# Editing an antibody against a thermonuclease family protein

Our target is a thermonuclease family protein from Rhodospirillales, possibly a single domain of it.

Here is its sequence: MRRVALLLLVIALPARAESLSGPARVIGGDRLEVAGRTLRLAGIDAPEPGQRCTRDGREYSCGRIAATALMDLTAGVTVACEILGAGDPAPARCRLPDGYDLSEGMVYTGWALAFPREDNPLLAQETIARERRHGLWRGRFVPPWKWRQTRAQERR

Our binder is an antibody Fv, which starts as: VH: EVQLVESGGGLVQPGGSLRLSCAASGFTINIDSMHWVRQAPGKGLEWVASISVSADLTYYADSVKGRFTISADTSKNTAYLQMNSLRAEDTAVYYCARNPYFINDLVVYALDYWGQGTLVTVSS VL: DIQMTQSPSSLSASVGDRVTITCRASQDIYDDLAWYQQKPGKAPKLLIYSATNLQSGVPSRFSGSRSGTDFTLTISSLQPEDFATYYCQQGYSDPPLWTFGQGTKVEIK

The site is a helical stretch of the target carrying E126, T127, R130 and E131, followed by a mix of helix and loop that presents R133, W137, R138, R140, P143 and K146. A separate loop contributes D56.

In the starting model, the heavy chain lays CDR-H2 against target T127 and E131, while CDR-H3 reaches from E126 across W137 to K146. The light chain meets target D56, R132, R133 and R140. I number each chain sequentially, without an antibody numbering scheme.

Every structure and binding effect here is computed, and none has been tested experimentally. Each design makes one edit to the best design so far, which I call the incumbent.

## Light-chain D31N

We begin with light-chain D31N, and relative to the starting design, predicted binding deteriorates. The aspartate, in CDR-L1, forms a salt bridge with target R140. Asparagine has nearly the same shape without the charge, so I suspect that lost attraction is the cost. The variant cannot be placed reliably on the target, however, so its contacts are unknown. We keep the aspartate.

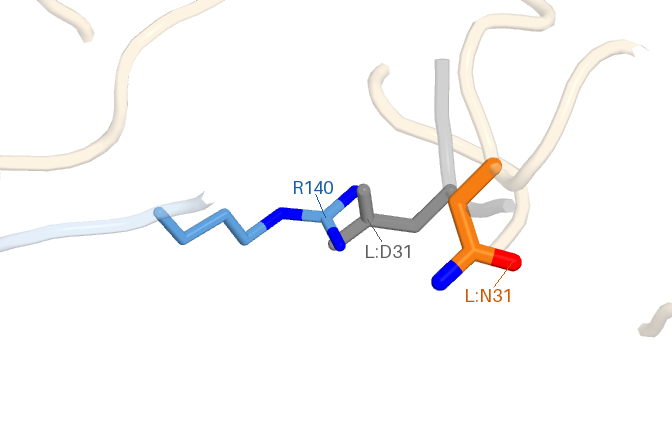
Light-chain D31N beside target R140, with the old side chain in gray, the new one in orange and the target's residues in blue. The close-ups each come from a single predicted structure, whose polar contacts are dashed; the text follows the consensus of the predictions, so the two can differ.

## Heavy-chain Y101F

The prediction for heavy-chain Y101F is that it weakens binding. This CDR-H3 tyrosine lies against target E126, T127, R130 and W137, and it hydrogen-bonds to both the side chain and the backbone of T127. Phenylalanine keeps the ring and drops the hydroxyl. We have no trustworthy structure for the variant, but the comparison suggests that the ring alone is not enough here. The tyrosine stays.

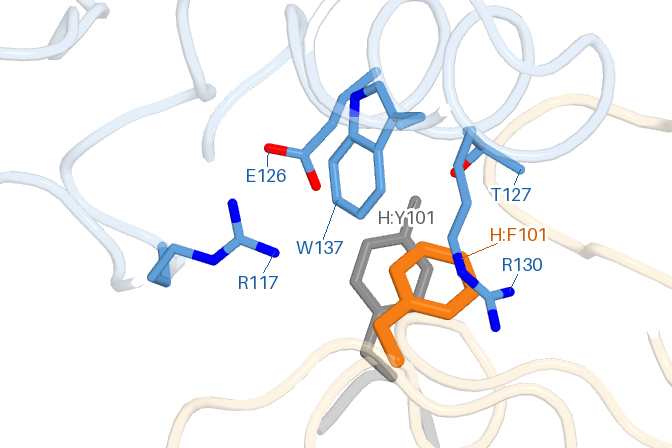
Heavy-chain Y101F among target R117, E126, T127, R130 and W137.

## Heavy-chain F102L

Next comes heavy-chain F102L, and computed affinity goes down. The phenylalanine, also in CDR-H3, rests on target P143. Aromatic faces pair well with proline rings, and leucine, though hydrophobic, offers no such face. That is my inference from the old contact, since the new arrangement is uncertain. We set the edit aside.

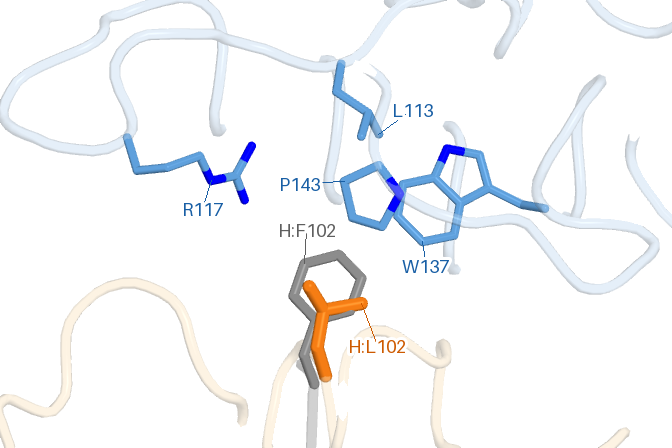
Heavy-chain F102L with target L113, R117, W137 and P143.

## Heavy-chain F102E

In the heavy-chain F102E variant, the antibody's modeled hold on the target is weaker. The ring that meets target P143 gives way to a carboxylate, which is costly to shield from water against a nonpolar surface. No dependable complex emerges, but taken with leucine, this points to a preference for an aromatic side chain. The starting design remains the incumbent.

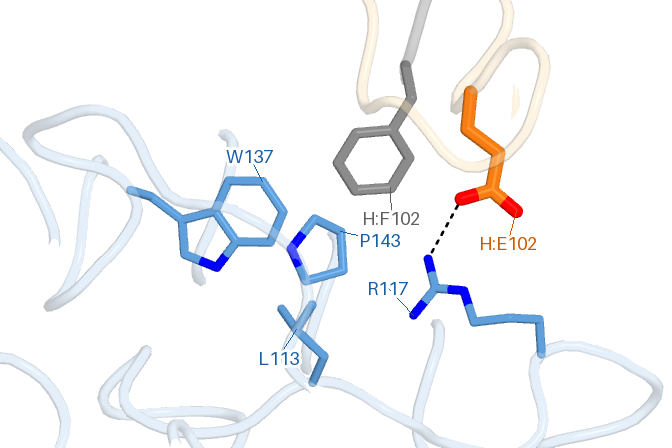
Heavy-chain F102E with target L113, R117, W137 and P143.

## Light-chain G91S

With light-chain G91S, predicted binding improves over the incumbent. This CDR-L3 residue hydrogen-bonds to target R133 through its backbone both before and after the edit, so the differences lie elsewhere. Heavy-chain S52 now sits snugly against target E131, heavy-chain V107 meets target R140, and heavy-chain Y109 hydrogen-bonds to the backbone of target W137.

In exchange, heavy-chain Y101 loses its bond to the backbone of target T127, light-chain Y92 loses its backbone bond to target R133, and light-chain D94 leaves target R132. Serine is less flexible than glycine and may steady the loop in a way that reseats the interface, though the contacts do not establish that. We carry G91S forward.

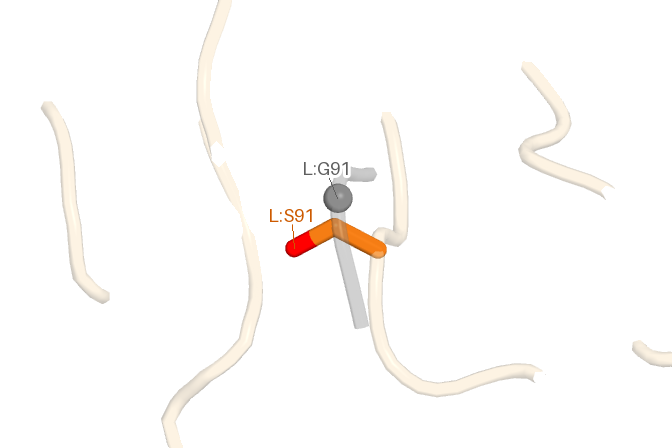
Light-chain G91S, with no target residue near enough to be drawn.

## Heavy-chain Y109V

Heavy-chain Y109V is expected to weaken binding greatly. In the incumbent, this CDR-H3 tyrosine lies against target R130, R133 and R140 and hydrogen-bonds to the backbone of W137. A broad ring suits the flat ends of arginines, and valine has neither the ring, the reach nor the hydroxyl. That probably explains the size of the loss, although the variant's position is unresolved. We keep the tyrosine.

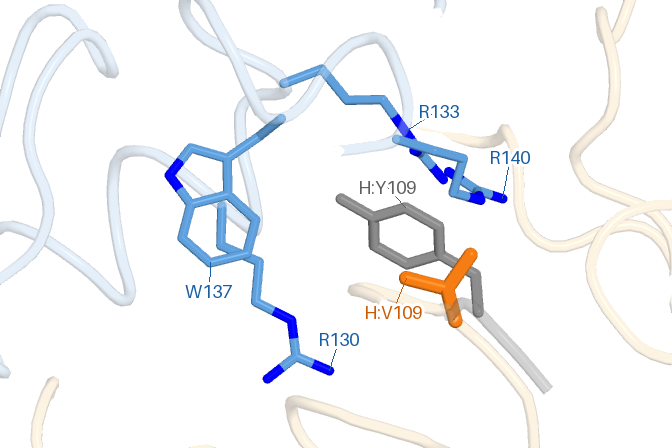
Heavy-chain Y109V among target R130, R133, W137 and R140.

## Heavy-chain D32H

For heavy-chain D32H, computed affinity falls. We are now in CDR-H1, where neither the aspartate nor the histidine makes a lasting contact with the target, so the contacts do not explain the result. Removing a negative charge might reduce longer-range attraction to this arginine-rich site, but that is conjecture. The incumbent stands.

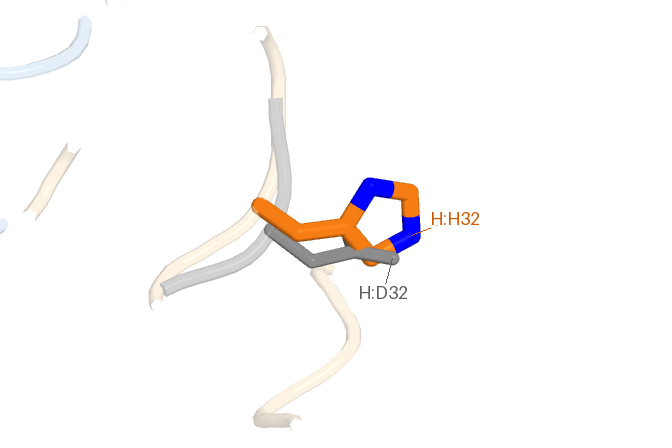
Heavy-chain D32H, with no target residue close enough to appear.

## Heavy-chain D105Q

In the heavy-chain D105Q variant, the predicted hold is weaker. This CDR-H3 aspartate sits against target K146, and in the starting model the pair forms a salt bridge. Glutamine is longer and neutral, so it plausibly gives up attraction to the lysine. The modeling does not settle where it goes, and we keep the aspartate.

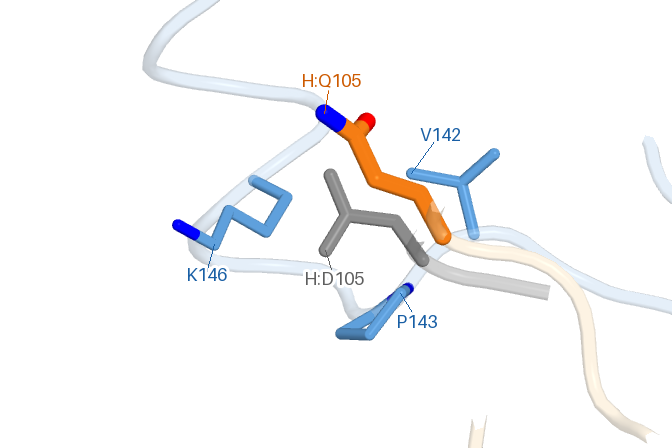
Heavy-chain D105Q near target V142, P143 and K146.

## Heavy-chain D105R

With heavy-chain D105R, predicted binding deteriorates sharply against the incumbent. Where aspartate meets target K146, we now have a long, positively charged side chain. No reliable bound arrangement is found, but repulsion from the lysine, perhaps with crowding, would explain why arginine fares worse than glutamine. The edit is dropped.

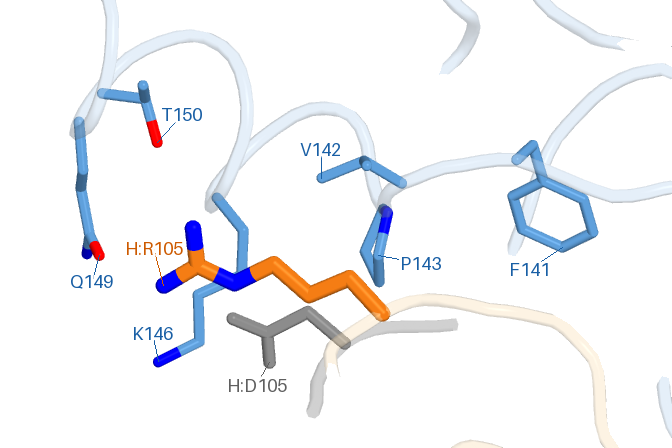
Heavy-chain D105R laid onto the earlier design's pose, with target F141, V142, P143, K146, Q149 and T150.

## Heavy-chain A55M

The prediction is that heavy-chain A55M weakens binding by a wide margin. The alanine, in CDR-H2, puts its methyl group against T127 on the target helix. Methionine is also nonpolar but needs much more room. Without a credible model of the variant, I can only infer that the loop lies too close to the helix to accept it. The alanine stays.

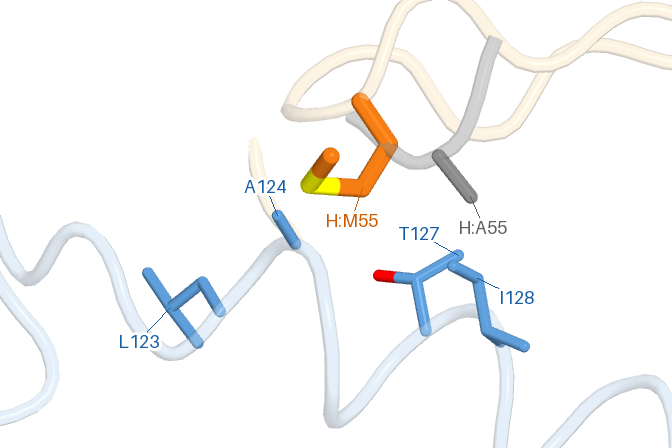
Heavy-chain A55M facing target L123, A124, T127 and I128.

## Heavy-chain A55Q

Now take heavy-chain A55Q, where computed affinity is down. The small contact with target T127 is traded for a long polar side chain, and the complex is again poorly defined. The loss is smaller than with methionine, but since both a polar and a nonpolar replacement do harm, size looks like the shared problem. The incumbent is unchanged.

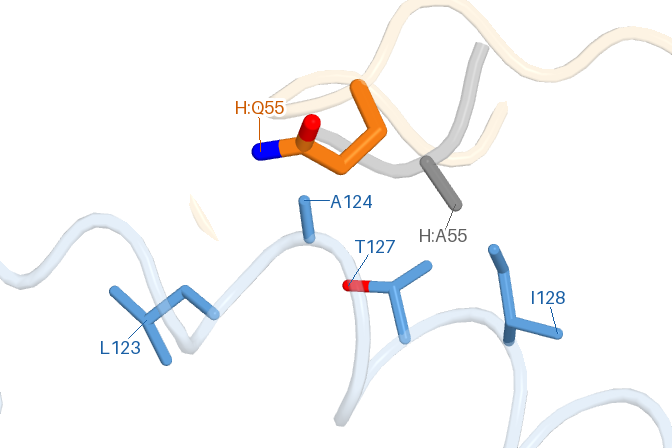
Heavy-chain A55Q facing target L123, A124, T127 and I128.

## Light-chain Y30K

In the light-chain Y30K variant, the modeled hold on the target loosens. This CDR-L1 tyrosine leans on target D56, so you might expect lysine to suit it. The lysine does keep that contact, but it forms no salt bridge, and neighboring light-chain D31 loses its bridge to target R140. Target R138 is also nearby, so I suspect that the surroundings are too positive for another cation. We do not keep the lysine.

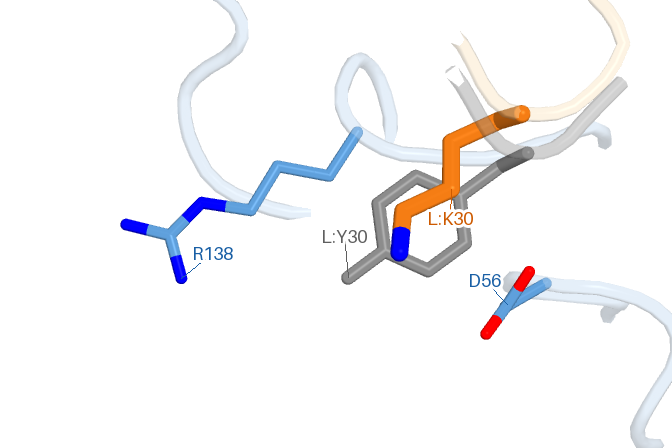
Light-chain Y30K with target D56 and R138.

## Light-chain D32E

With light-chain D32E, predicted binding stays about level with the incumbent. The CDR-L1 aspartate forms salt bridges with target R133 and R140, whereas the longer glutamate only grazes R133 and R138. Elsewhere, light-chain D94 regains contact with target R132, and heavy-chain S54 loses its hydrogen bond to target T127.

The contacts do not readily explain why losing those bridges costs so little. Perhaps keeping a negative charge near the arginines is enough. With no clear gain, we stay with aspartate.

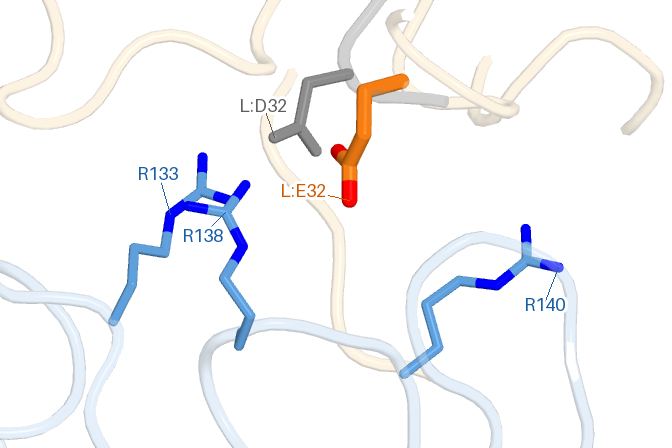
Light-chain D32E near target R133, R138 and R140.

## Light-chain Y30E

Light-chain Y30E is predicted to strengthen binding. Like the tyrosine, the glutamate touches target D56, which now puts like charges close together, but it also forms salt bridges with target R55 and R138. Light-chain D32 gains a bridge to target R138, and light-chain R66, in the framework, gains one to target D56. Farther off, heavy-chain V107 makes a backbone-to-backbone hydrogen bond with target F141, while heavy-chain V108 loses its backbone bond to target R130.

Compare this with lysine at the same position. Both results fit the idea that the target's nearby arginines matter more than its aspartate. Y30E joins G91S in the incumbent.

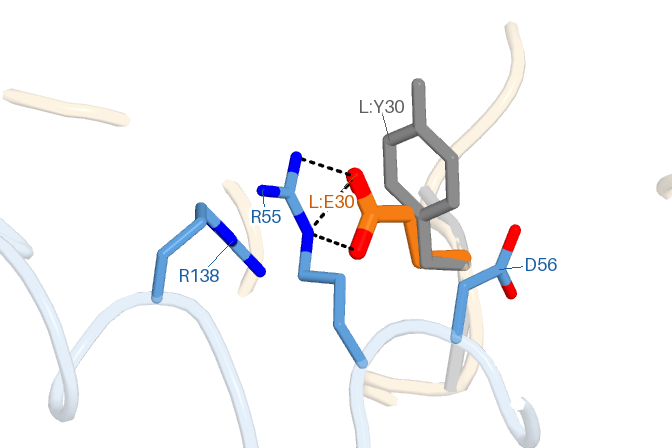
Light-chain Y30E with target R55, D56 and R138.

## Heavy-chain D105K

For heavy-chain D105K, computed affinity drops steeply. The aspartate still lies against target K146 in our new incumbent, so this edit would bring lysine up to lysine. The variant has no convincing placement, but it echoes the arginine result and supports charge repulsion as the reason. We keep the aspartate.

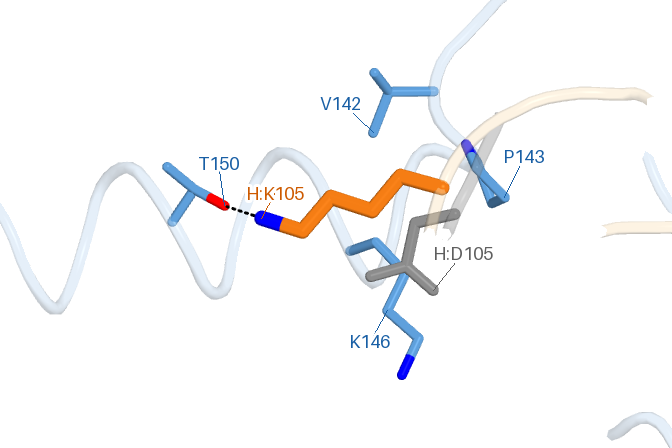
Heavy-chain D105K near target V142, P143, K146 and T150.

## Heavy-chain V107P

In the heavy-chain V107P variant, the antibody's predicted hold is stronger. The CDR-H3 valine nestles against target W137, R140 and F141, and proline preserves those contacts. The backbone hydrogen bond with target F141 disappears, but heavy-chain F102 gains contact with target W137, and heavy-chain V108 recovers its backbone bond to target R130.

Proline restricts the backbone while still offering a compact nonpolar surface. My reading is that it holds the loop in a shape that serves its neighbors. We carry V107P forward.

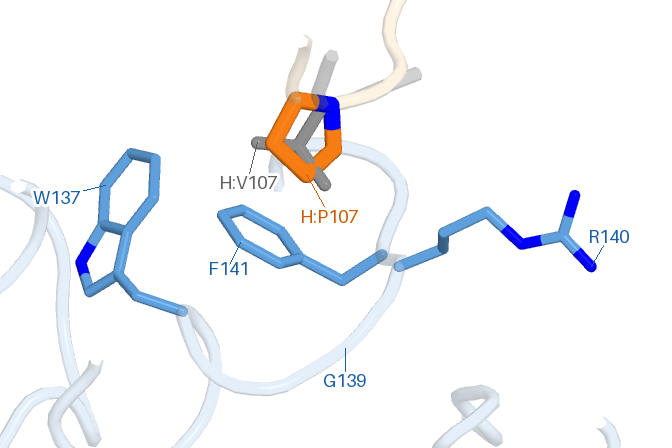
Heavy-chain V107P with target W137, G139, R140 and F141.

## Heavy-chain D105G

With heavy-chain D105G, predicted binding deteriorates severely relative to the incumbent. Aspartate rests against target K146, whereas glycine only brushes target F141, V142, P143 and K146. Glycine adds no positive charge, so repulsion cannot be the whole story at this position. It probably loses both the attraction and the side-chain contact, and it may loosen the loop as well. The aspartate stays.

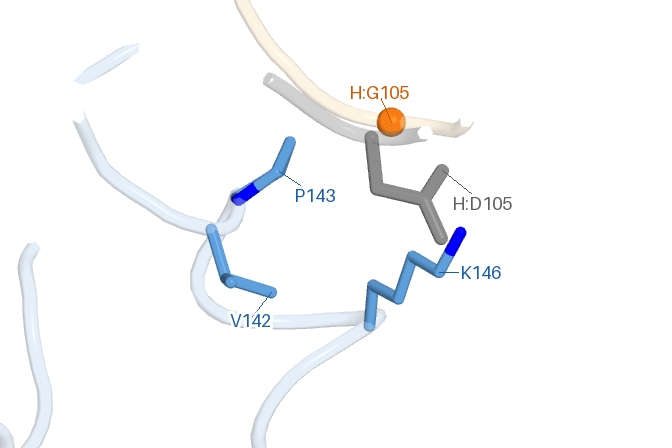
Heavy-chain D105G near target V142, P143 and K146.

## Light-chain Y30E+G91S with heavy-chain V107P

The best design overall combines light-chain Y30E+G91S with heavy-chain V107P. It is predicted to bind far better than the starting design, with moderate confidence in the modeled interface.

Here is its sequence: VH: EVQLVESGGGLVQPGGSLRLSCAASGFTINIDSMHWVRQAPGKGLEWVASISVSADLTYYADSVKGRFTISADTSKNTAYLQMNSLRAEDTAVYYCARNPYFINDLPVYALDYWGQGTLVTVSS VL: DIQMTQSPSSLSASVGDRVTITCRASQDIEDDLAWYQQKPGKAPKLLIYSATNLQSGVPSRFSGSRSGTDFTLTISSLQPEDFATYYCQQSYSDPPLWTFGQGTKVEIK

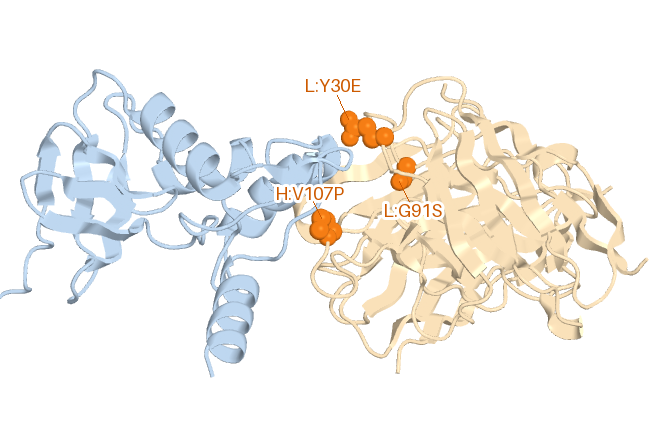
The whole final complex, with the target in pale blue, the binder in pale orange and the side chains that differ from the start as orange spheres.

So what does this target want? At the center, the predictions favor aromatic side chains in CDR-H3. Heavy-chain Y101 brings a ring to target R130 and W137 and hydrogen bonds to E126 and T127. Heavy-chain F102 covers target W137, F141 and P143, and heavy-chain Y109 lies against target R130 and R133 while bonding to the backbone of W137. Proline at heavy-chain 107 and serine at light-chain 91 are also favored, possibly because they steady their loops. Along the target helix, the modeled fit uses small residues, with heavy-chain S52 bonding to target E131, and heavy-chain S54 and A55 meeting target T127.

Around that center, the predictions favor acids facing the target's basic residues: aspartate at heavy-chain 105 for K146, glutamate at light-chain 30 for R138, and either acid at light-chain 32 near R133. Aspartate is also preferred to asparagine at light-chain 31, though that comparison comes from the starting design, and its salt bridge is absent from the final model.

By these predictions, you should avoid trimming the aromatic side chains, adding bulk at heavy-chain 55, replacing the aspartate at heavy-chain 32 with histidine, or putting lysine at light-chain 30. At heavy-chain 105, keep the acid, and especially avoid glycine or a positive charge.